Interviewer: The target is a Bacillales transposase IS110-like N-terminal domain-containing protein.

Target sequence: MKFKAQDKQNQLIEKITPQHLVVGIDIAQLIHVARAVNFRGIVVGNPLSFSNDEEGFRILLRWIQSLQSTHNLDFAIIGMEPTGHYWLSVSKWLSEKQFEVVLC

Starting nanobody, numbered sequentially: QVQLVESGGGLVQPRGSLRLSCAASGFISSIDFMSWYRQAPGKEREMVSTIDSKTDVTNYSDSVKGRFTISRDNAKNTVYLHMNSLKPEDTAVYYCNAVGGRVNPWGQGTQVTVSS

Structure prediction before any mutation:
């Protein structure tokens, strides 16, 4: 299972295209910060601070969709570091929304 | 999978009113937000209004605040955009968008033309 999980993450990274929004989330206890770049690493939009609860996660969802719609980016991939326990709720929530989540 | 059908666009005089409708069908329980966007010729697509389908919290772009109202009818799975005090600058194709995760479908669009 560990090898299969790593293989899936490698496949997702290899599929980042010019049509991808790449979102990085800085995980914290109470407030997370999201930043987005395109496939070349050029900043897209402004950073978002959002609370570590469902209200904050819904704000994140809207922010991602707004950036995708404004910049005509058809796909999104979300990365975060799995340190501590504070990433678990946002990661689970995003996965239930069928986002591609990569743990770095 | 969610499908969206817009209606209600047309030609209207300045300071007139229109009501746009966006009917949703399919797996509608997956929808978290319904949004209206618009695109005028030669311009980028821009957000007009959003409504949170779970909390009914609304948001508007500055250009339409006080003139447009978004609402929804749960029984019909329909979202409306009530447009008042229309200006020539509001001329655009209006698109409905359903937001619920990775895949967020769009309607085909409905033309609104505000004549001078």
């Amino acid at each position: 299972m560990k090898f299969k999980a790593q293989d899936k993450q490698n496949q997702l990274i290899e599929k980042i295209t010019p049509q991808h929004l790449v979102v990085g989330i800085d995980i914290a206890q109470l407030i997370h910060v999201a930043r987005a770049v395109n496939f070349r690493g050029i900043v897209v939009g402004n950073p978002l601070s959002f609370s570590n609860d469902e209200e904050g996660f819904r704000i994140l969802l809207r922010w991602i969709q707004s950036l995708q719609s404004t910049h005509n980016l058809d796909f999104a991939i979300i990365g975060m570091e799995p340190t501590g326990h504070y990433w678990l709720s946002v990661s689970k929530w995003l996965s239930e929304k069928q986002f591609e989540v990569v743990l770095c | 999978q969610v499908q969206l059908v817009e209606s209600g666009g047309g030609l209207v005089q300045p300071r007139g009113s229109l009501r746009l409708s966006c009917a949703a069908s399919g797996f509608i329980s997956s929808i978290d937000f319904m949004s209206w966007y618009r695109q005028a010729p030669g311009k980028e697509r821009e957000m007009v209004s959003t409504i949170d389908s779970k909390t009914d919290v609304t948001n508007y772009s500055d250009s339409v605040k006080g003139r447009f109202t978004i609402s929804r009818d749960n029984a019909k799975n329909t979202v409306y955009l009530h447009m008042n005090s229309l200006k020539p600058e509001d001329t655009a194709v209006y698109y409905c968008n359903a937001v619920g995760g990775r895949v967020n479908p769009w309607g085909q669009g409905t033309q609104v033309t505000v004549s001078s």

Designer: All structures and binding effects here are predictions from computer models, not measurements.

Interviewer: Would Arg102 to Phe, in CDR3, be an affinity-maturing change?

Designer: No, it erodes predicted affinity. Arg102 makes a backbone-to-backbone hydrogen bond with the target's Lys97, and both lies against target Gln98 and bonds to its backbone. With Phe there is no reliable pose, so a rigid ring may suit this polar edge poorly.

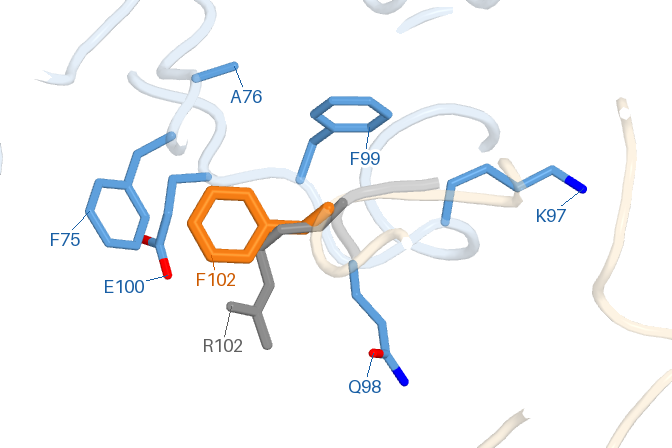
Arg102 to Phe near target Lys97, Gln98 and Phe99, with the old side chain gray, the new one orange and the target blue. Each close-up shows one of several predicted models, with close polar atoms joined by dashes; the text follows the consensus of the predictions, so the two can differ.

Interviewer: Would Asp52 to Leu, in CDR2, hurt the binder's grip?

Designer: Yes, predicted binding weakens sharply. Asp52 forms a salt bridge with the target's Arg58, which uncharged Leu cannot do. The model no longer places the binder confidently, suggesting that this charge pair is an anchor.

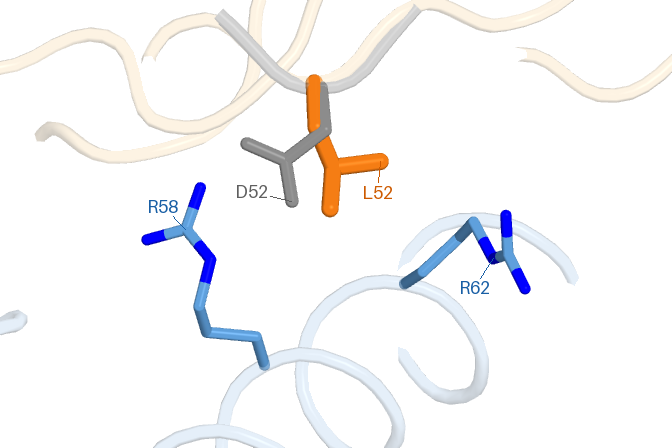
Asp52 to Leu, overlaid on the parent's pose, near target Arg58 and Arg62.

Interviewer: Would I regret ordering Asp32 to Asn, Asn59 to Lys, Asn97 to Tyr and Gly101 to Asp together?

Designer: Probably; predicted binding gets far worse, with no dependable pose. In CDR1, Asp32 salt-bridges the target's Arg58 and Lys97, and Asn lacks the charge for that. The binder's Asn97 hydrogen-bonds to target Gln65, while Asn59 and Gly101 only graze the surface. Lost charge is a plausible cause, but no mutation is isolated.

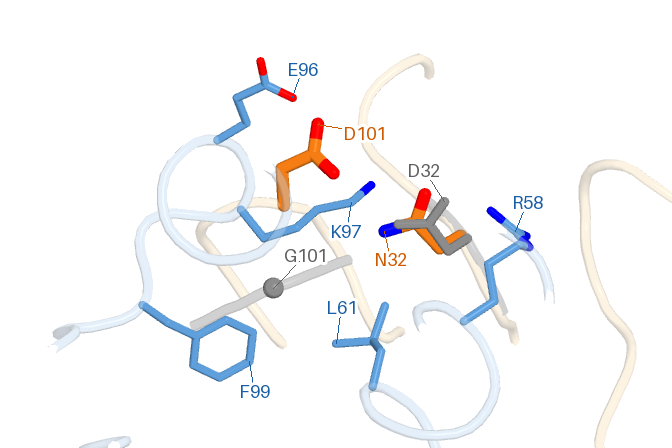
Asp32 to Asn and Gly101 to Asp, overlaid on the parent's pose, near target Arg58, Leu61 and Lys97.

Interviewer: Would Gly100 to Ser, in CDR3, mature affinity?

Designer: Yes, predicted affinity improves, and this variant becomes the parent. Gly100 brushes the target's Leu61 and Lys97, while Ser makes no consistent contact, so contacts here don't explain the gain. Ser is less flexible and might steady the loop.

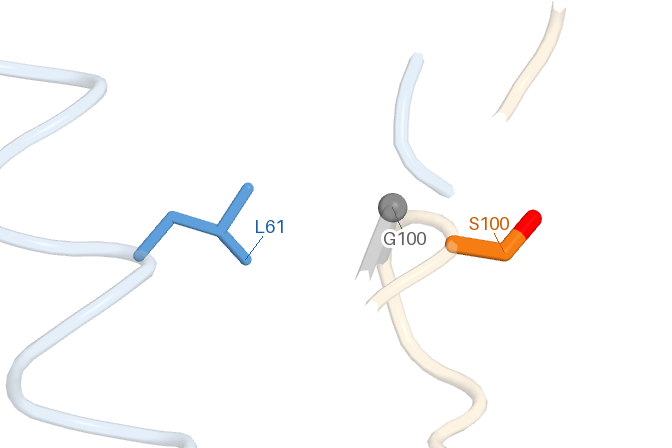
Gly100 to Ser near target Leu61.

Interviewer: Would combining Ser35 to Gly, Lys54 to Asp, Gly101 to Ala and Asn104 to Gly weaken the grip?

Designer: Yes, severely, the model predicts, and the pose becomes uncertain. The binder's Lys54, in CDR2, rests against target Arg58; the other three touch only lightly. Asp at that spot could be repelled by the target's nearby Glu54, and new glycines could loosen the loops, but these effects can't be separated.

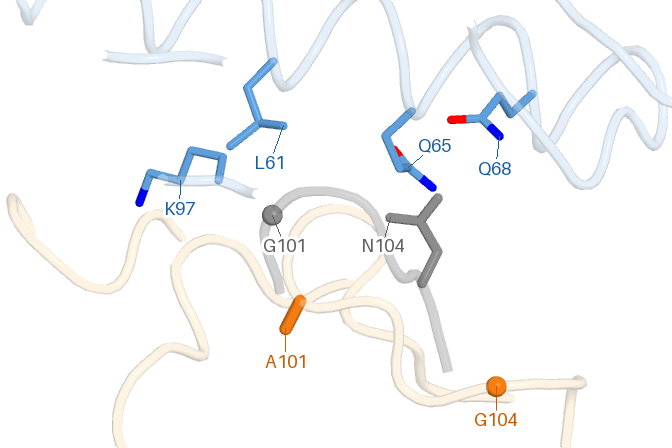
Gly101 to Ala and Asn104 to Gly, overlaid on the parent's pose, near target Leu61, Gln65, Gln68 and Lys97.

Interviewer: Is a variant with Thr50 to Ala, Val99 to Ala, Gly101 to Phe and Arg102 to Gln one I'd regret?

Designer: Probably; modelled binding is much worse. Ala50 keeps little of Thr50's packing on target Arg62, and Ala99 keeps target Gln65 but loses Leu61. Phe101 reaches target Gln98, while Gln102 trades the bonds to target Lys97 and Gln98 for one to Ala76's backbone. The binder's Asp32 and Phe33 also stop packing against Arg58, so the damage seems to spread beyond the mutated sites.

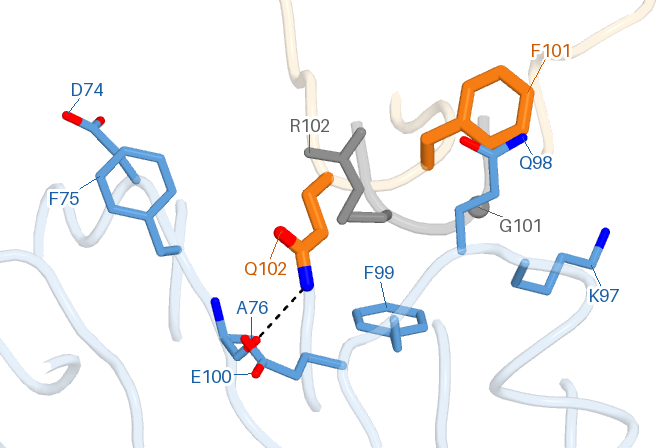
Arg102 to Gln and Gly101 to Phe near target Ala76, Lys97, Gln98 and Phe99.

Interviewer: Would Ser53 to Phe, Lys54 to Arg, Ser100 to Gly and Val103 to Ile together raise affinity?

Designer: No, predicted affinity falls. Arg54 gains a salt bridge to the target's Glu54, though it sits near the like charge of target Arg58. Positions 53 and 103 make no lasting contact before or after. Undoing the helpful Ser100 may account for some of the loss.

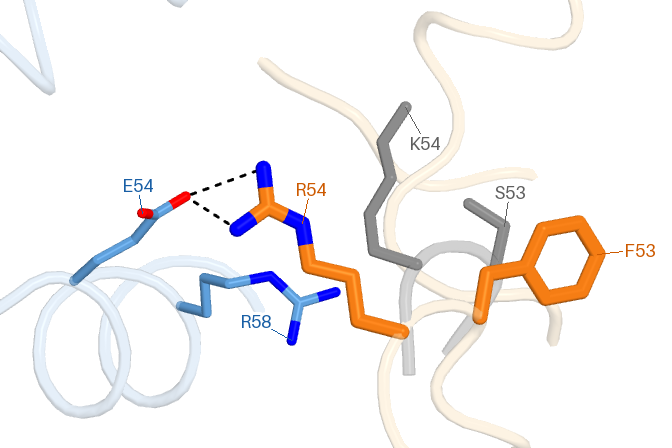
Lys54 to Arg and Ser53 to Phe near target Glu54 and Arg58.

Interviewer: Would Val57 to Thr, in CDR2, hurt the grip?

Designer: No, binding is expected to hold about steady. The two side chains are similar in size, and neither engages the target consistently. The parent keeps Val.

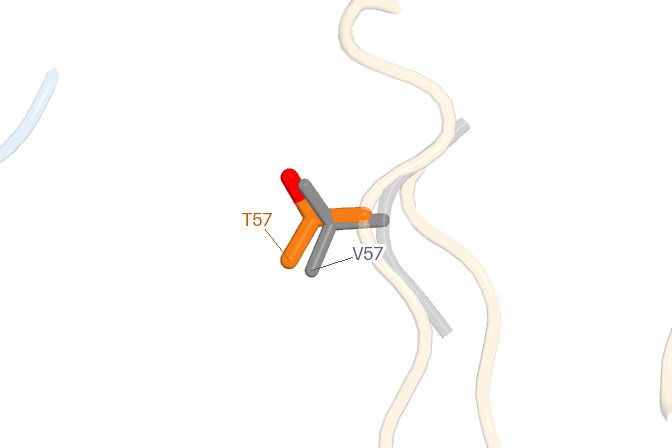
Val57 to Thr, with no target residue close enough to draw.

Interviewer: Would I regret Gly101 to Ile, in CDR3?

Designer: Probably; predicted binding drops steeply. Gly101 skims the target's Leu61, Lys97 and Phe99. Ile packs against target Gln98 instead, and the neighbouring Arg102 loses its backbone bond to Lys97. A branched side chain seems to push the loop out of position.

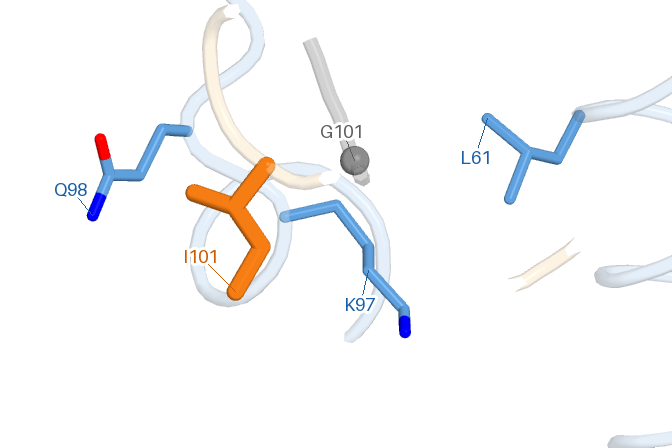
Gly101 to Ile near target Leu61, Lys97 and Gln98.

Interviewer: Would Asp32 to Ser, Phe33 to Tyr, Arg102 to Met and Asn104 to Asp count as affinity maturation?

Designer: No, computed affinity is far lower, and no convincing pose emerges. Ser cannot make Asp32's salt bridges, and Met lacks Arg102's polar tip. Tyr adds a hydroxyl where Phe33 lies against the target's Arg58, Leu61 and Arg62, while Asp104 puts a charge near target Gln65 and Gln68. Any of these could contribute.

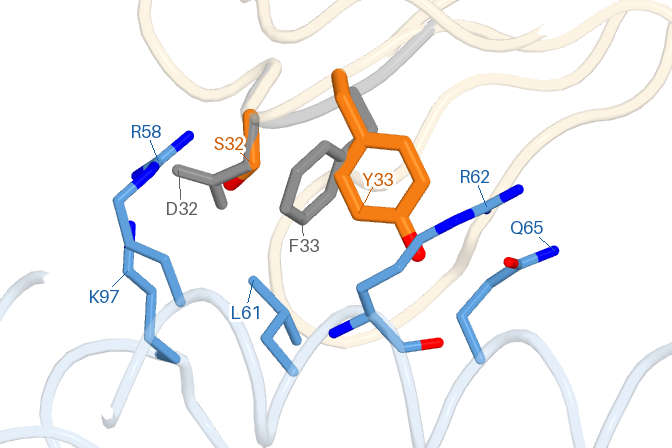
Asp32 to Ser and Phe33 to Tyr, overlaid on the parent's pose, near target Arg58, Leu61, Arg62 and Lys97.

Interviewer: Would Arg102 to Leu loosen the grip?

Designer: Yes, greatly, according to the prediction. Leu still touches target Gln98 but loses both hydrogen bonds and the parent's packing on target Phe99. Even the backbone bond goes, so Arg's side chain may help hold the main chain in place.

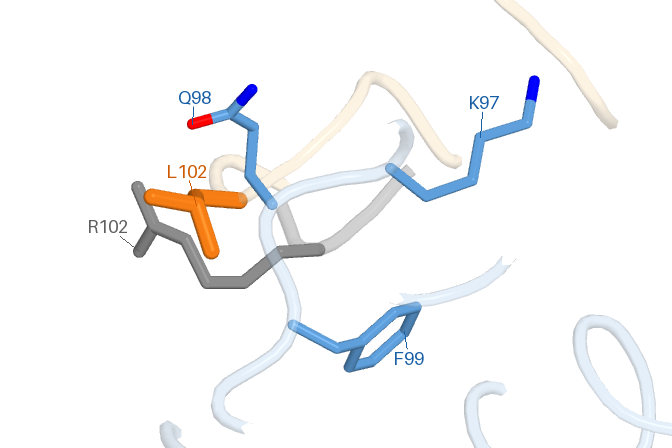
Arg102 to Leu near target Lys97, Gln98 and Phe99.

Interviewer: Is Arg102 to Asp something I'd regret ordering?

Designer: Probably; expected binding is far worse, with no trustworthy pose. Asp is short and negative, and cannot donate a side-chain hydrogen bond to the backbone of target Gln98. Polarity alone appears insufficient here.

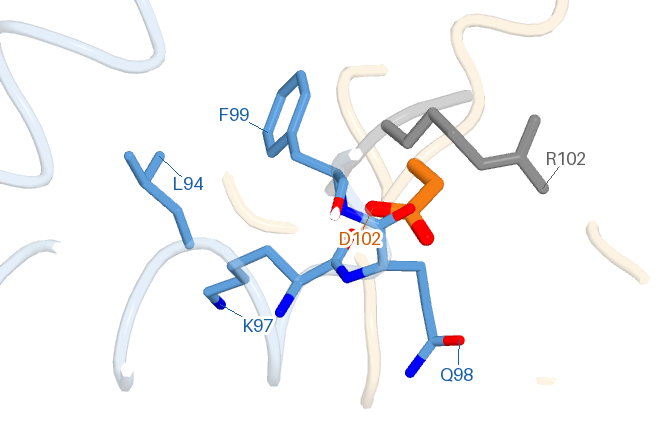
Arg102 to Asp, overlaid on the parent's pose, near target Lys97, Gln98 and Phe99.

Interviewer: Would Phe33 to Asn, in CDR1, be affinity-maturing?

Designer: No, it badly erodes predicted affinity. Phe33 covers Leu61 and lies along Arg58 and Arg62 on the target's helix, a good setting for an aromatic ring. Small, polar Asn probably cannot fill that space, and the model settles on no clear pose.

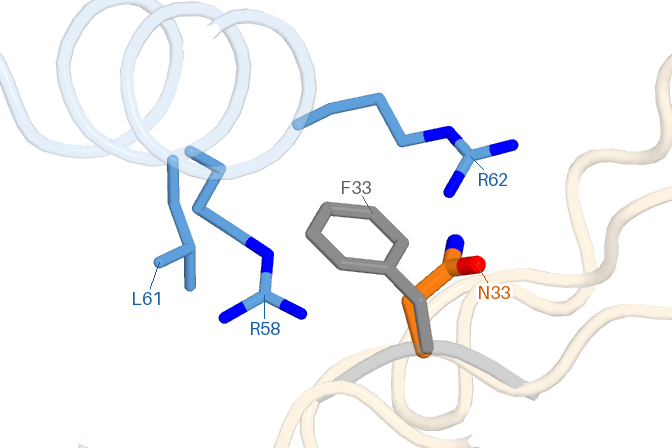
Phe33 to Asn, overlaid on the parent's pose, near target Arg58, Leu61 and Arg62.

Interviewer: Would Phe33 to Tyr, Thr50 to Pro, Lys54 to Asn and Gly101 to Asp hurt the grip?

Designer: Yes, modelled binding is much weaker and the placement unreliable. The parent's residues at 33, 50 and 54 all pack against the target's Arg58 or Arg62. Pro could distort the strand, and Asp could crowd position 101. Tyr33 again comes with other mutations, so its own effect is unknown.

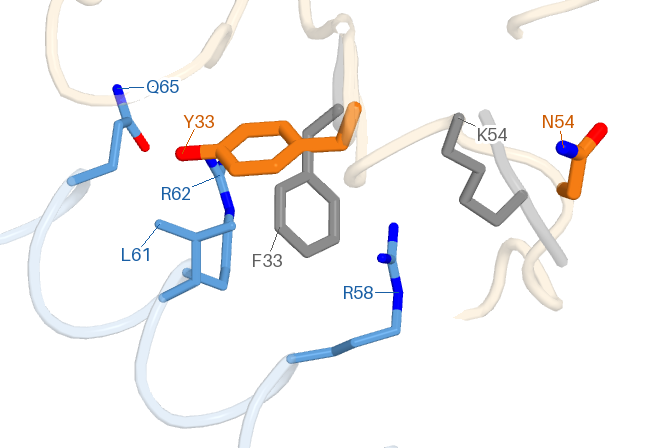
Phe33 to Tyr and Lys54 to Asn, overlaid on the parent's pose, near target Arg58, Leu61 and Arg62.

Interviewer: Would I regret Ser53 to Ile, Gly101 to Ser, Arg102 to Ala and Asn104 to Gly?

Designer: Probably; predicted binding falls a long way. Ala102 loses Arg's hydrogen bonds and packing, and merely brushes target Gln65 and Gln68. Ser101 touches lightly, as Gly did, Gly104 loses a faint contact, and Ile53 stays clear. Given the single mutations at 102, losing Arg is the likeliest cause.

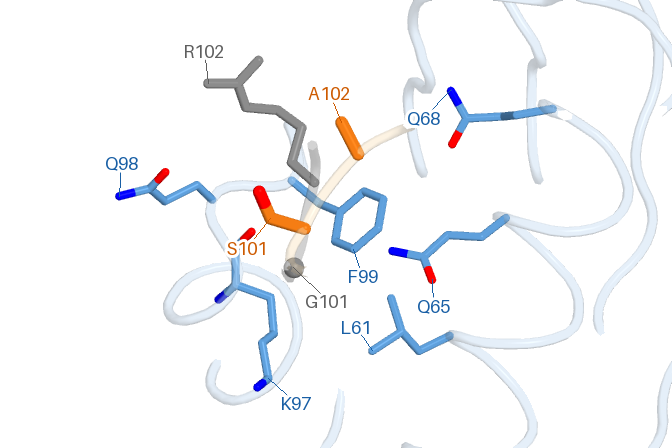
Arg102 to Ala and Gly101 to Ser near target Gln65, Gln68, Lys97 and Gln98.

Interviewer: Would Ser35 to Leu, Lys54 to Arg, Val57 to Thr and Val99 to Ala mature affinity?

Designer: Yes, predicted affinity rises, and all four are kept. In CDR1, Ser35 only grazes target Arg62, whereas the larger Leu packs against both Arg62 and Gln65. Arg54 again bridges to target Glu54, Thr57 makes no stable contact, and Ala99 keeps target Gln65 while giving up Leu61. Leu35 is an appealing explanation, since Thr57 is neutral alone and Arg54 and Ala99 each appear in a weaker variant, but it is never tested alone.

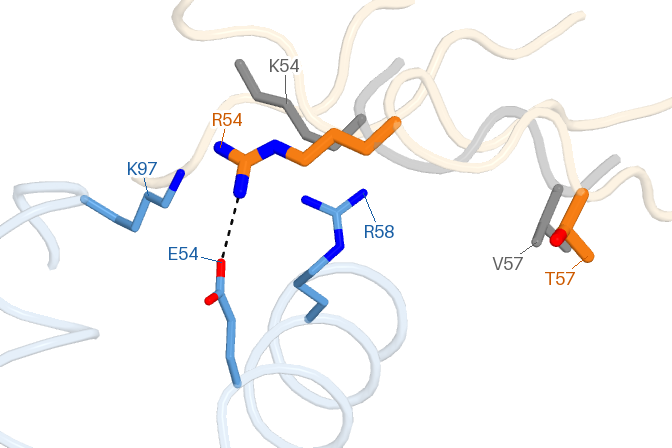
Lys54 to Arg and Val57 to Thr near target Glu54, Arg58 and Lys97.

Interviewer: Which design is best overall?

Designer: That one, which also carries Gly100 to Ser. It is predicted to bind far better than the start, with a confidently modelled interface.

Final sequence: QVQLVESGGGLVQPRGSLRLSCAASGFISSIDFMLWYRQAPGKEREMVSTIDSRTDTTNYSDSVKGRFTISRDNAKNTVYLHMNSLKPEDTAVYYCNAASGRVNPWGQGTQVTVSS

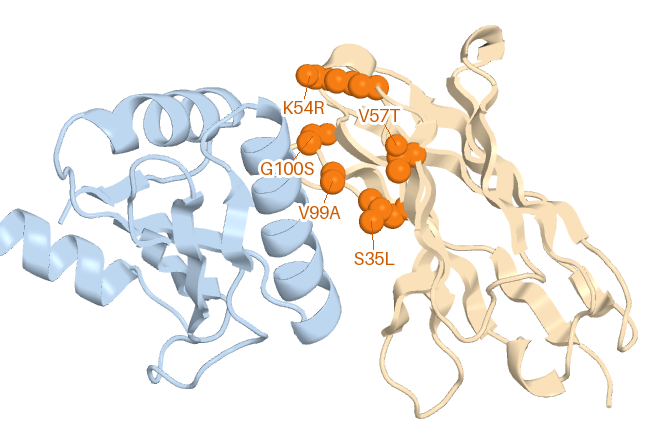
The final complex, with the target pale blue, the binder pale orange and the changed side chains as orange spheres.

Interviewer: What does this target want from a binder?

Designer: The predictions favor acidic residues at binder positions 32 and 52 around the target's Arg58, with Asp32 also reaching target Lys97, and an aromatic Phe33 over target Leu61. In CDR3 they favor Ser100, a tiny Gly101 and Arg102 against the target's Lys97 and Gln98. The binder's Tyr37 and Asn97 hydrogen-bond to target Gln65, and its framework Tyr37, Arg45 and Trp106 meet target Ser69. Hydrophobic Leu35 and long, basic Arg54 are favored only as part of a combination. The predictions argue against removing the acidic anchors, putting a small polar residue at 33, adding bulk at 101 or replacing Arg102.